# Mutating a minibinder against the MEL-26 MATH domain

The target was the MATH domain of maternal effect lethal 26 (MEL-26) from Caenorhabditis elegans.

Target sequence: KVQHTWTVKNFSHCYQEYLENFVYLQRGDEQLTWSIKIYPKGNGENNKDFVFLCLNRVINNNVKAGKIGFKSQFKLRTAENKDIEMRIHPNPSHSDYVSYIKRDVLFPQIMPRDMIIVNVEI

Starting binder: SEEEEDEESLSSSERLMYMLLRALENIEDPEEQEELYELLADMASNNPSASASLRRRLRAFRRRQ

Predicted starting complex, target first:
């Protein structure tokens, strides 16, 4: 089991399509890797109304996607450590999670600090 | 896997739409299903990079509802 915290500052000024951070879990001699992605401006020009948050397993060239028995959860918090409610949709067969929230619901909650804290437990 | 080759050729936005589609297919609550379906349908209609395959799966999902 691993817990990971990612603090994203200056969230409203993110111009990248997505921001990415990694979570590592050492299991015996094997290191397992998950990617956390945040899409601060939705899915491109035509869907700017939403923020998306994704957790997915990173597969290298020598490891094919397979069934993974890990339970993963993530949660979003403000700078004041208050929970931000998001719809979270697990995909157990791929160990993936996707979540979304409207920007006009999210941004009033995080201003003026303009900071999001992402907590992941695997 | 649903074809690593297809995912490698996908744009970042199309990958996100496929993740949302997979989530949609696993939701049991009808209200949550409708909410995500409407979001995903809007994304697909407004994004020219959305593949024909994704659009077909989305239409097929709607017909089953």
């Amino acid at each position: 089991k691993v817990q990971h915290t990612w603090t994203v500052k200056n969230f409203s000024h993110c111009y990248q399509e997505y921001l990415e951070n990694f979570v590592y879990l050492q299991r015996g001699d094997e290191q397992l890797t998950w990617s956390i992605k945040i899409y601060p401006k939705g899915n491109g020009e035509n869907n700017k109304d939403f923020v998306f948050l994704c957790l997915n397993r990173v597969i290298n060239n020598n490891v094919k996607a397979g069934k993974i028995g890990f339970k993963s959860q993530f949660k979003l918090r403000t700078a004041e450590n208050k929970d931000i409610e998001m719809r979270i949709h697990p995909n157990p067969s791929h160990s993936d999670y996707v979540s979304y929230i409207k920007r006009d619901v999210l941004f009033p909650q995080i201003m003026p600090r303009d900071m999001i804290i992402v907590n992941v437990e695997i | 896997s649903e074809e690593e080759e297809d995912e490698e050729s996908l744009s970042s936005s199309e990958r996100l739409m496929y993740m949302l589609l997979r989530a949609l297919e696993n939701i049991e609550d009808p209200e949550e299903q409708e909410e995500l379906y409407e979001l995903l349908a809007d994304m697909a209609s407004n994004n020219p990079s959305a593949s024909a395959s994704l659009r077909r799966r989305l239409r097929a999902f709607r017909r089953r509802q």

Every structure and outcome described here was predicted by computer, and none was measured in an assay.

## 1. E7F and L39F

The first mutant combined E7F and L39F in the binder, and its predicted affinity was essentially unchanged. Loop residue E7 had no stable partner, and phenylalanine there only grazed target N56. In helix 2, F39 lay against the same aromatic target residues as the leucine had: F50, F52 and Y100. The starting design remained the running best.

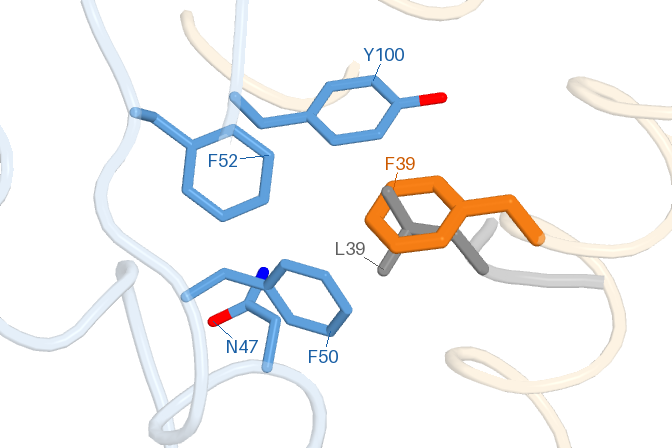
L39F is shown with the old side chain in gray, the new one in orange, and target residues N47, F50, F52 and Y100 in blue. Dashes in these pictures mark polar contacts in a single prediction; some don't hold up in repeat predictions, and the text doesn't count them.

## 2. M19Q and I27E

The predicted effect of M19Q with I27E was neutral. In helix 1, M19 had rested on target C54 and D96. Glutamine, similar in length but polar at its tip, kept those contacts, reached V98, and hydrogen-bonded to N56 and the backbone of Y97. Loop position 27 traded packing against target H89 for a hydrogen bond. Polar groups must shed water to pair up, which may explain why the added bonds brought no net gain. Neither mutation was kept.

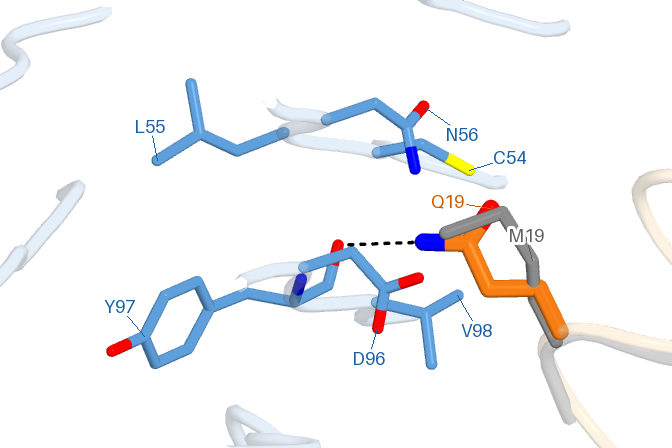
M19Q is shown among target C54, N56, D96, Y97 and V98.

## 3. M43A and N46E

Pairing M43A with N46E probably lowered predicted affinity, so the running best stood. In helix 2, M43 had packed against target N43, N47 and F52, whereas alanine offered only a backbone hydrogen bond to target N46. Binder position 46 touched that same asparagine before and after. Lost methionine packing was a plausible cause, although the mutations were not tested separately.

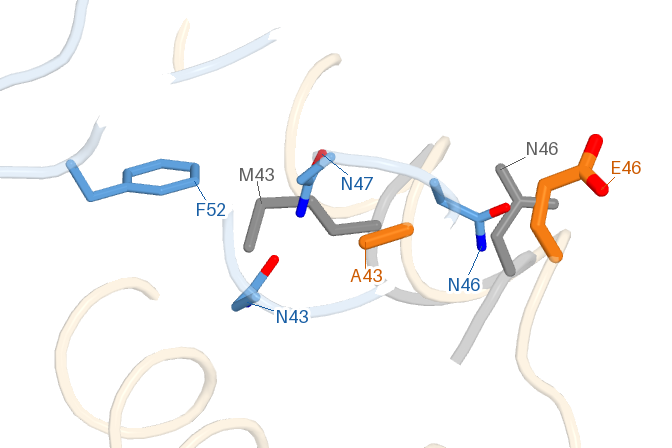
M43A and N46E appear beside target N43, N46, N47 and F52.

## 4. L36E and N47L

L36E and N47L together were computed to be unfavorable and were discarded. L36 in helix 2 had leaned on target Y100, while the binder's loop residue N47 only brushed target N43. The mutant could not be placed reliably on the target, so its contacts were unknown. Putting a charge where leucine had covered an aromatic ring may have been costly.

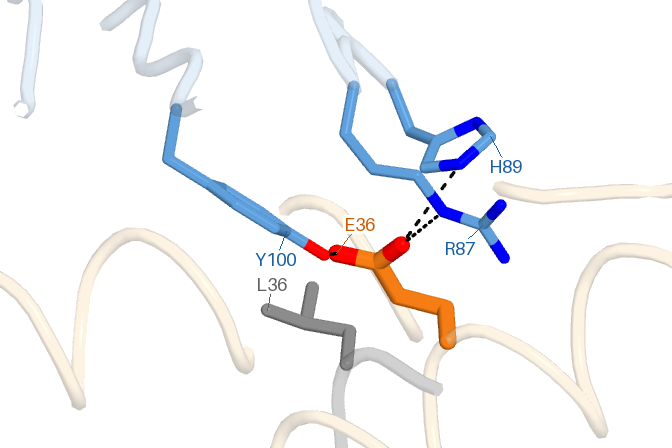
L36E is drawn with target R87, H89 and Y100.

## 5. E32D, L39M and M43I

For the helix 2 mutations E32D, L39M and M43I, the predicted effect was probably negative. D32 preserved the salt bridge to target R87, and M39 still met target F50, F52 and Y100. The shorter, branched I43, however, reached only target N47, giving up N43 and F52. As with alanine, this hinted that methionine's reach mattered at position 43. None was carried forward.

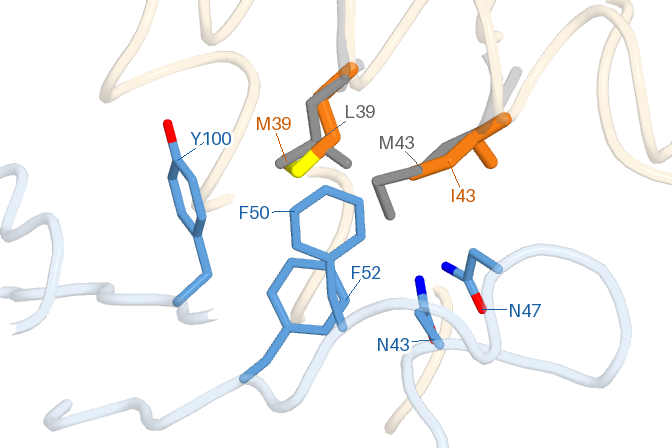
L39M and M43I are shown with target N43, N47, F50, F52 and Y100.

## 6. M17Q, R22N and N46T

Introducing M17Q, R22N and N46T left predicted binding about where it was. In helix 1, position 17 went from grazing target N43 to hydrogen-bonding with E45, while position 22 lost its packing on target H94 and scarcely reached N91. T46 exchanged contact with target N46 for a hydrogen bond to the E45 backbone. Gains and losses may have cancelled, and the starting design stayed.

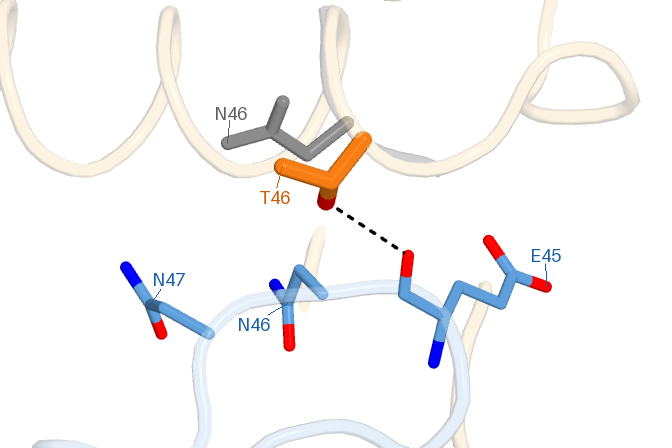
N46T appears next to target E45, N46 and N47.

## 7. M19Y and A23L

M19Y with A23L was predicted to diminish binding and was dropped. Both helix 1 positions already touched the target, M19 at C54 and D96, and A23 at H89. No dependable bound arrangement emerged for the mutant. Both replacements added bulk, so crowding was a reasonable guess, though either could have been responsible.

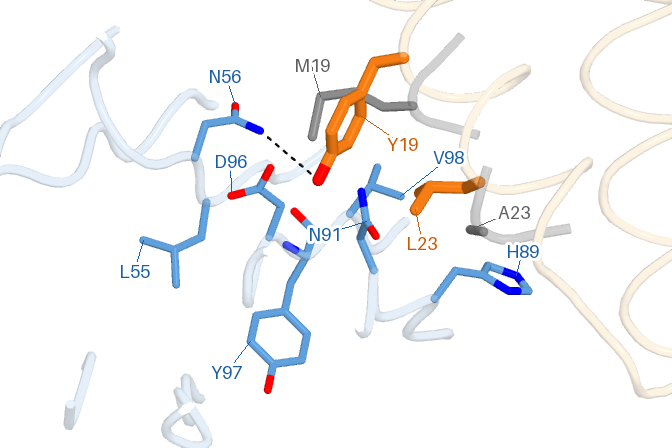
M19Y and A23L are drawn with target residues including N56, H89, D96 and V98.

## 8. S12Y and I27Q

Predicted affinity held steady with S12Y and I27Q. In helix 1, S12 had hydrogen-bonded to target E17 and Y39 while touching Y18. Tyrosine directed both its packing and its hydrogen bonding to Y18. Q27, like glutamate earlier, replaced packing on target H89 with a hydrogen bond. These looked like even exchanges, and neither was retained.

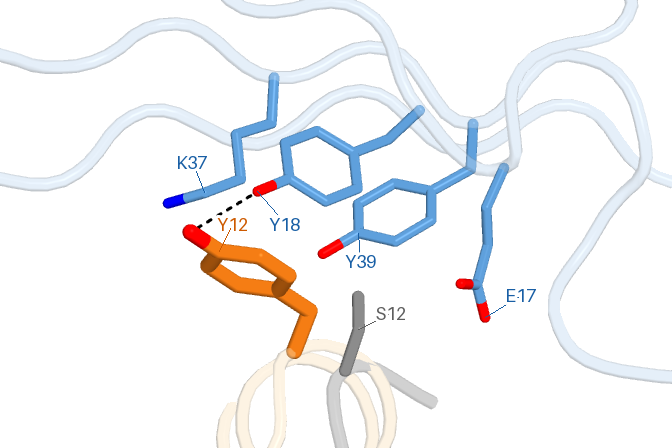
S12Y is shown beside target E17, Y18, K37 and Y39.

## 9. S12P and S49D

The mutant carrying S12P and S49D was computed to be on a par with the running best and did not replace it. Proline kept the contact with target Y18 and bonded to Y39 through its backbone, suggesting that the serine hydroxyl was dispensable. Loop position 49 made no lasting target contact as either residue.

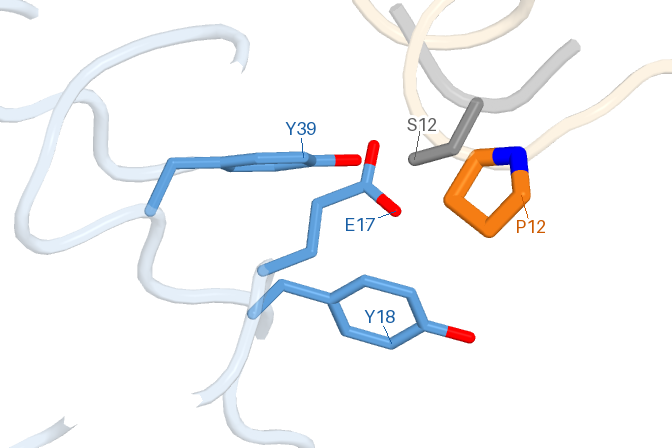
S12P appears with target E17, Y18 and Y39.

## 10. D42N and N46E

D42N and N46E, both in helix 2, were predicted to boost binding greatly. D42 had lacked a steady partner, but N42 lay against target N46 and hydrogen-bonded to it through the binder backbone. Position 46, previously just resting on target N46, now spread along the loop from G44 to N46, bonding to the backbone of E45 and N46 and to the N46 side chain.

A carboxylate is well suited to accepting hydrogen bonds from backbone amides. Yet N46E had brought no benefit alongside M43A, so the gain may have depended on keeping M43, on neutralizing position 42, or on both. This double mutant became the running best.

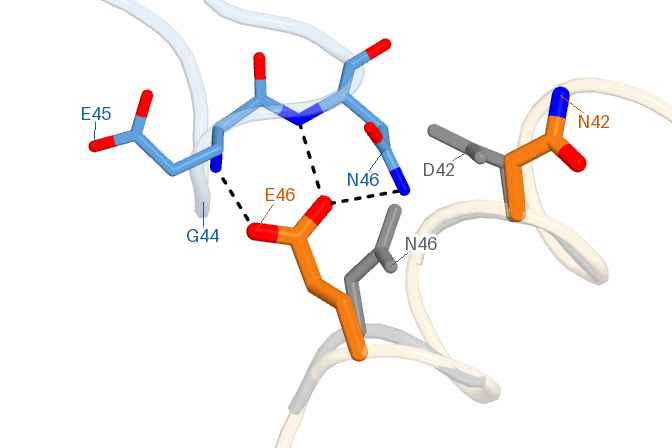
N46E and D42N are shown with target G44, E45 and N46, with the old binder superimposed on the new pose.

## 11. R15H, L16Y and L39F

Adding R15H, L16Y and L39F made predicted affinity far lower, and the mutant was rejected. Its position on the target was too uncertain to assign contacts. In helix 1, R15 had only skimmed target N56, but L16 had nestled among Y39, N43 and F52. Since L39F had been tolerated before, suspicion fell on helix 1, particularly on fitting a larger, more polar tyrosine into the leucine's site.

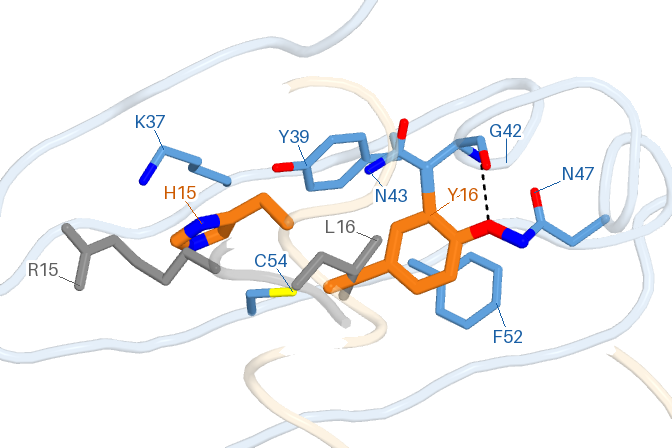
L16Y and R15H are drawn with target residues including K37, Y39, N43 and F52.

## 12. E7Y, M17H and N47E

The predicted effect of E7Y, M17H and N47E was negative. Previously unengaged, position 7 now touched target H94 and hydrogen-bonded to D96. H17 turned a glancing contact with target N43 into a hydrogen bond, while E47 lost its position's faint contact with that residue. Elsewhere, binder S13 lost its backbone bond to target N43, and binder E35 its salt bridge to target R87. Those losses may have outweighed the additions, and the running best was unchanged.

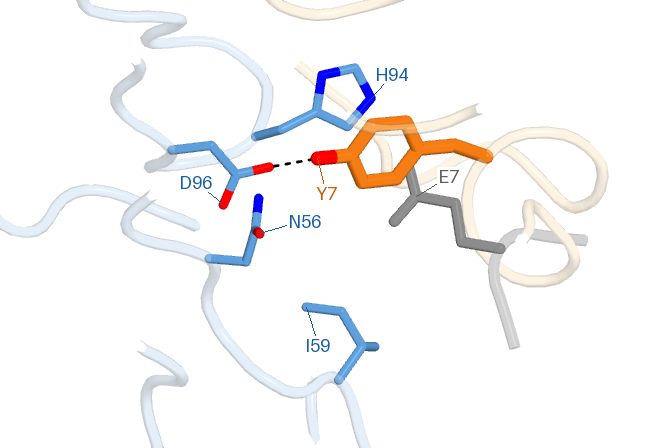
E7Y appears among target N56, I59, H94 and D96.

## 13. S12A, I27E and L39F

Together, S12A, I27E and L39F were computed to be slightly favorable. A12 kept serine's contact with target Y18 and its backbone bond to Y39, and packed on Y39 in place of K37. E27 made lighter contact with target H89 than isoleucine had. F39 added target N47 to its partners F50, F52 and Y100, and nearby binder E35 gained a hydrogen bond to Y100. Fuller coverage of this aromatic patch may have helped, but no mutation was isolated. All three entered the running best.

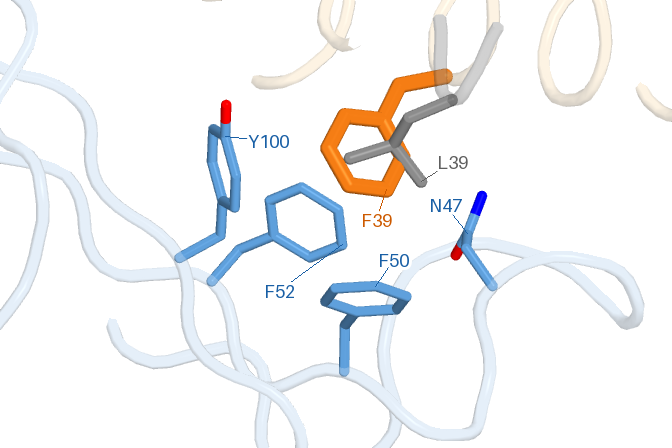
L39F is shown against target N47, F50, F52 and Y100.

## 14. E7F and R15Q

With E7F and R15Q, predicted affinity was higher. In the running best, R15 had sat near target K37, bringing like charges together. Neutral glutamine hydrogen-bonded to that lysine instead. F7 settled on target N56, where glutamate had found no partner, and neighboring binder E8 engaged target I59. Relief of repulsion was an appealing explanation, though the better-seated loop could also have contributed. Both mutations were carried forward.

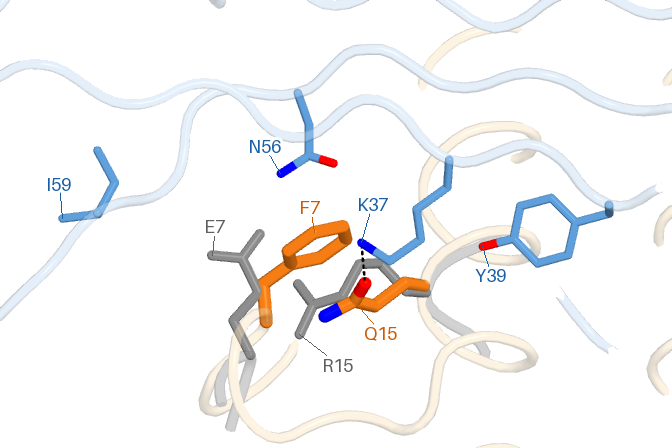
R15Q and E7F are drawn with target K37, Y39, N56 and I59.

## 15. N26R, E35L and F39Q

The combination of N26R, E35L and F39Q was predicted to diminish binding. In helix 1, R26 gave up asparagine's hydrogen bond to target N91 and lay on P92. L35 still touched target Y100 but could neither hydrogen-bond to it nor form the salt bridge with R87. Q39 kept target F52 and bonded to N47 through the binder backbone, but lost F50 and Y100. Weakened helix 2 contacts seemed the likely cause, and the mutant was set aside.

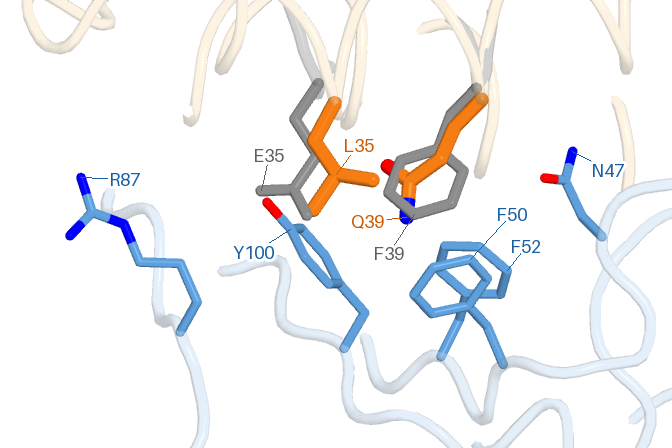
F39Q and E35L appear with target N47, F50, F52, R87 and Y100.

## 16. M19Q and F39L

M19Q, combined with the reversion F39L, was computed to be unfavorable. M19 had spanned target C54, N56, D96 and V98, whereas glutamine kept only C54 and bonded to the L55 backbone. L39 retained target F50 and Y100 but lost N47 and F52. Binder F7 and E8 also let go of target N56 and I59. Thinner packing at several sites could have accounted for the decline, and neither mutation was kept.

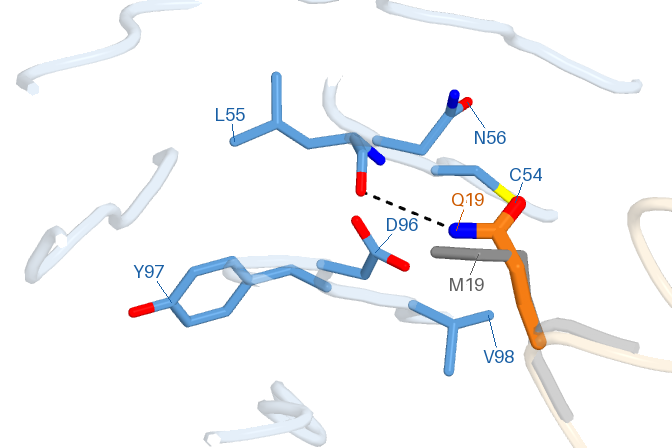
M19Q is shown with target C54, L55, N56, D96 and V98.

## 17. M19Q, N26R and S45R

M19Q, N26R and S45R made no appreciable difference to predicted affinity, leaving the running best in place. Q19 again traded methionine's broad packing for target C54 and the L55 backbone, and position 26 again shifted from target N91 to P92. In helix 2, R45 just reached target N46, where serine had made no steady contact. Tolerance of M19Q and N26R here pointed, indirectly, to positions 35 and 39 as the source of the preceding two setbacks.

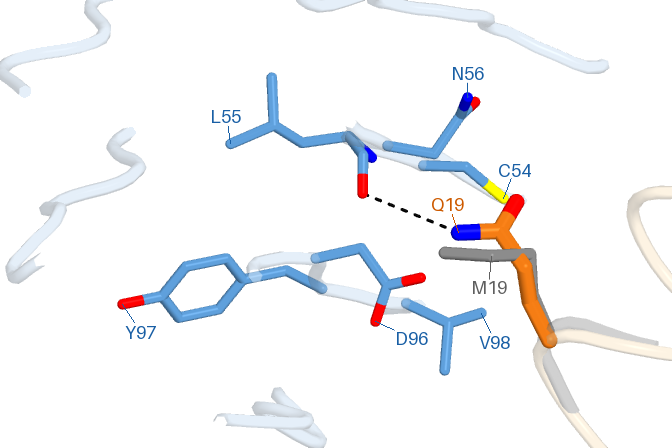
M19Q is drawn amid target C54, L55, N56, D96, Y97 and V98.

## What the predictions favored

The best design overall was mutant 14, which carried E7F, S12A, R15Q, I27E, L39F, D42N and N46E. Its predicted affinity was far higher than that of the starting binder, and its interface was modelled with confidence.

Final binder: SEEEEDFESLSASEQLMYMLLRALENEEDPEEQEELYEFLANMASENPSASASLRRRLRAFRRRQ

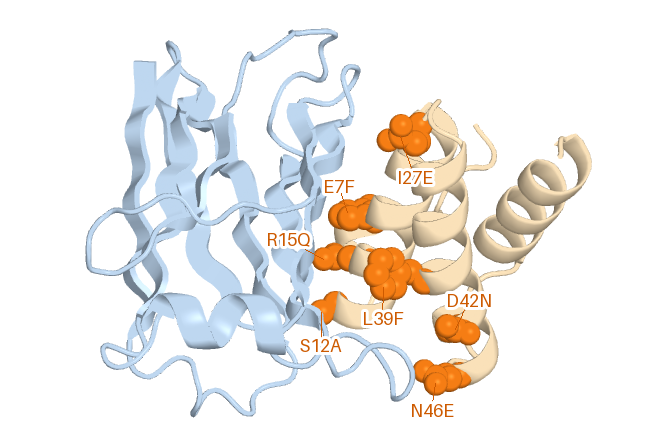
The final complex is shown with the target in pale blue, the binder in pale orange, and side chains that differ from the start as orange spheres.

The predictions favored a hydrophobic center on the target's strands. Binder L16, L20, F39 and M43 gathered around target F52, while L36 and F39 covered target Y100. Phenylalanine appeared preferable at position 39 in the later designs, although it showed no advantage at first. Position 19 accepted a slender, flexible side chain, either methionine or, in some combinations, glutamine.

Around that center, the predictions favored polar groups matched to their neighbors. The largest gain came with binder N42 and E46 together against the target's G44 to N46 loop. A further gain came with neutral Q15 beside target K37 and F7 on target N56. Acidic side chains at binder positions 32 and 35 complemented target R87, while positions 12 and 27 tolerated varied chemistry.

The changes to avoid were inferred from combined mutations: bulkier side chains at binder positions 16, 19 and 23, a charge at 36, shorter side chains at 43, glutamine at 39, and loss of the carboxylate at 35. New contacts at the edge generally did little for predicted binding when established ones were lost in exchange.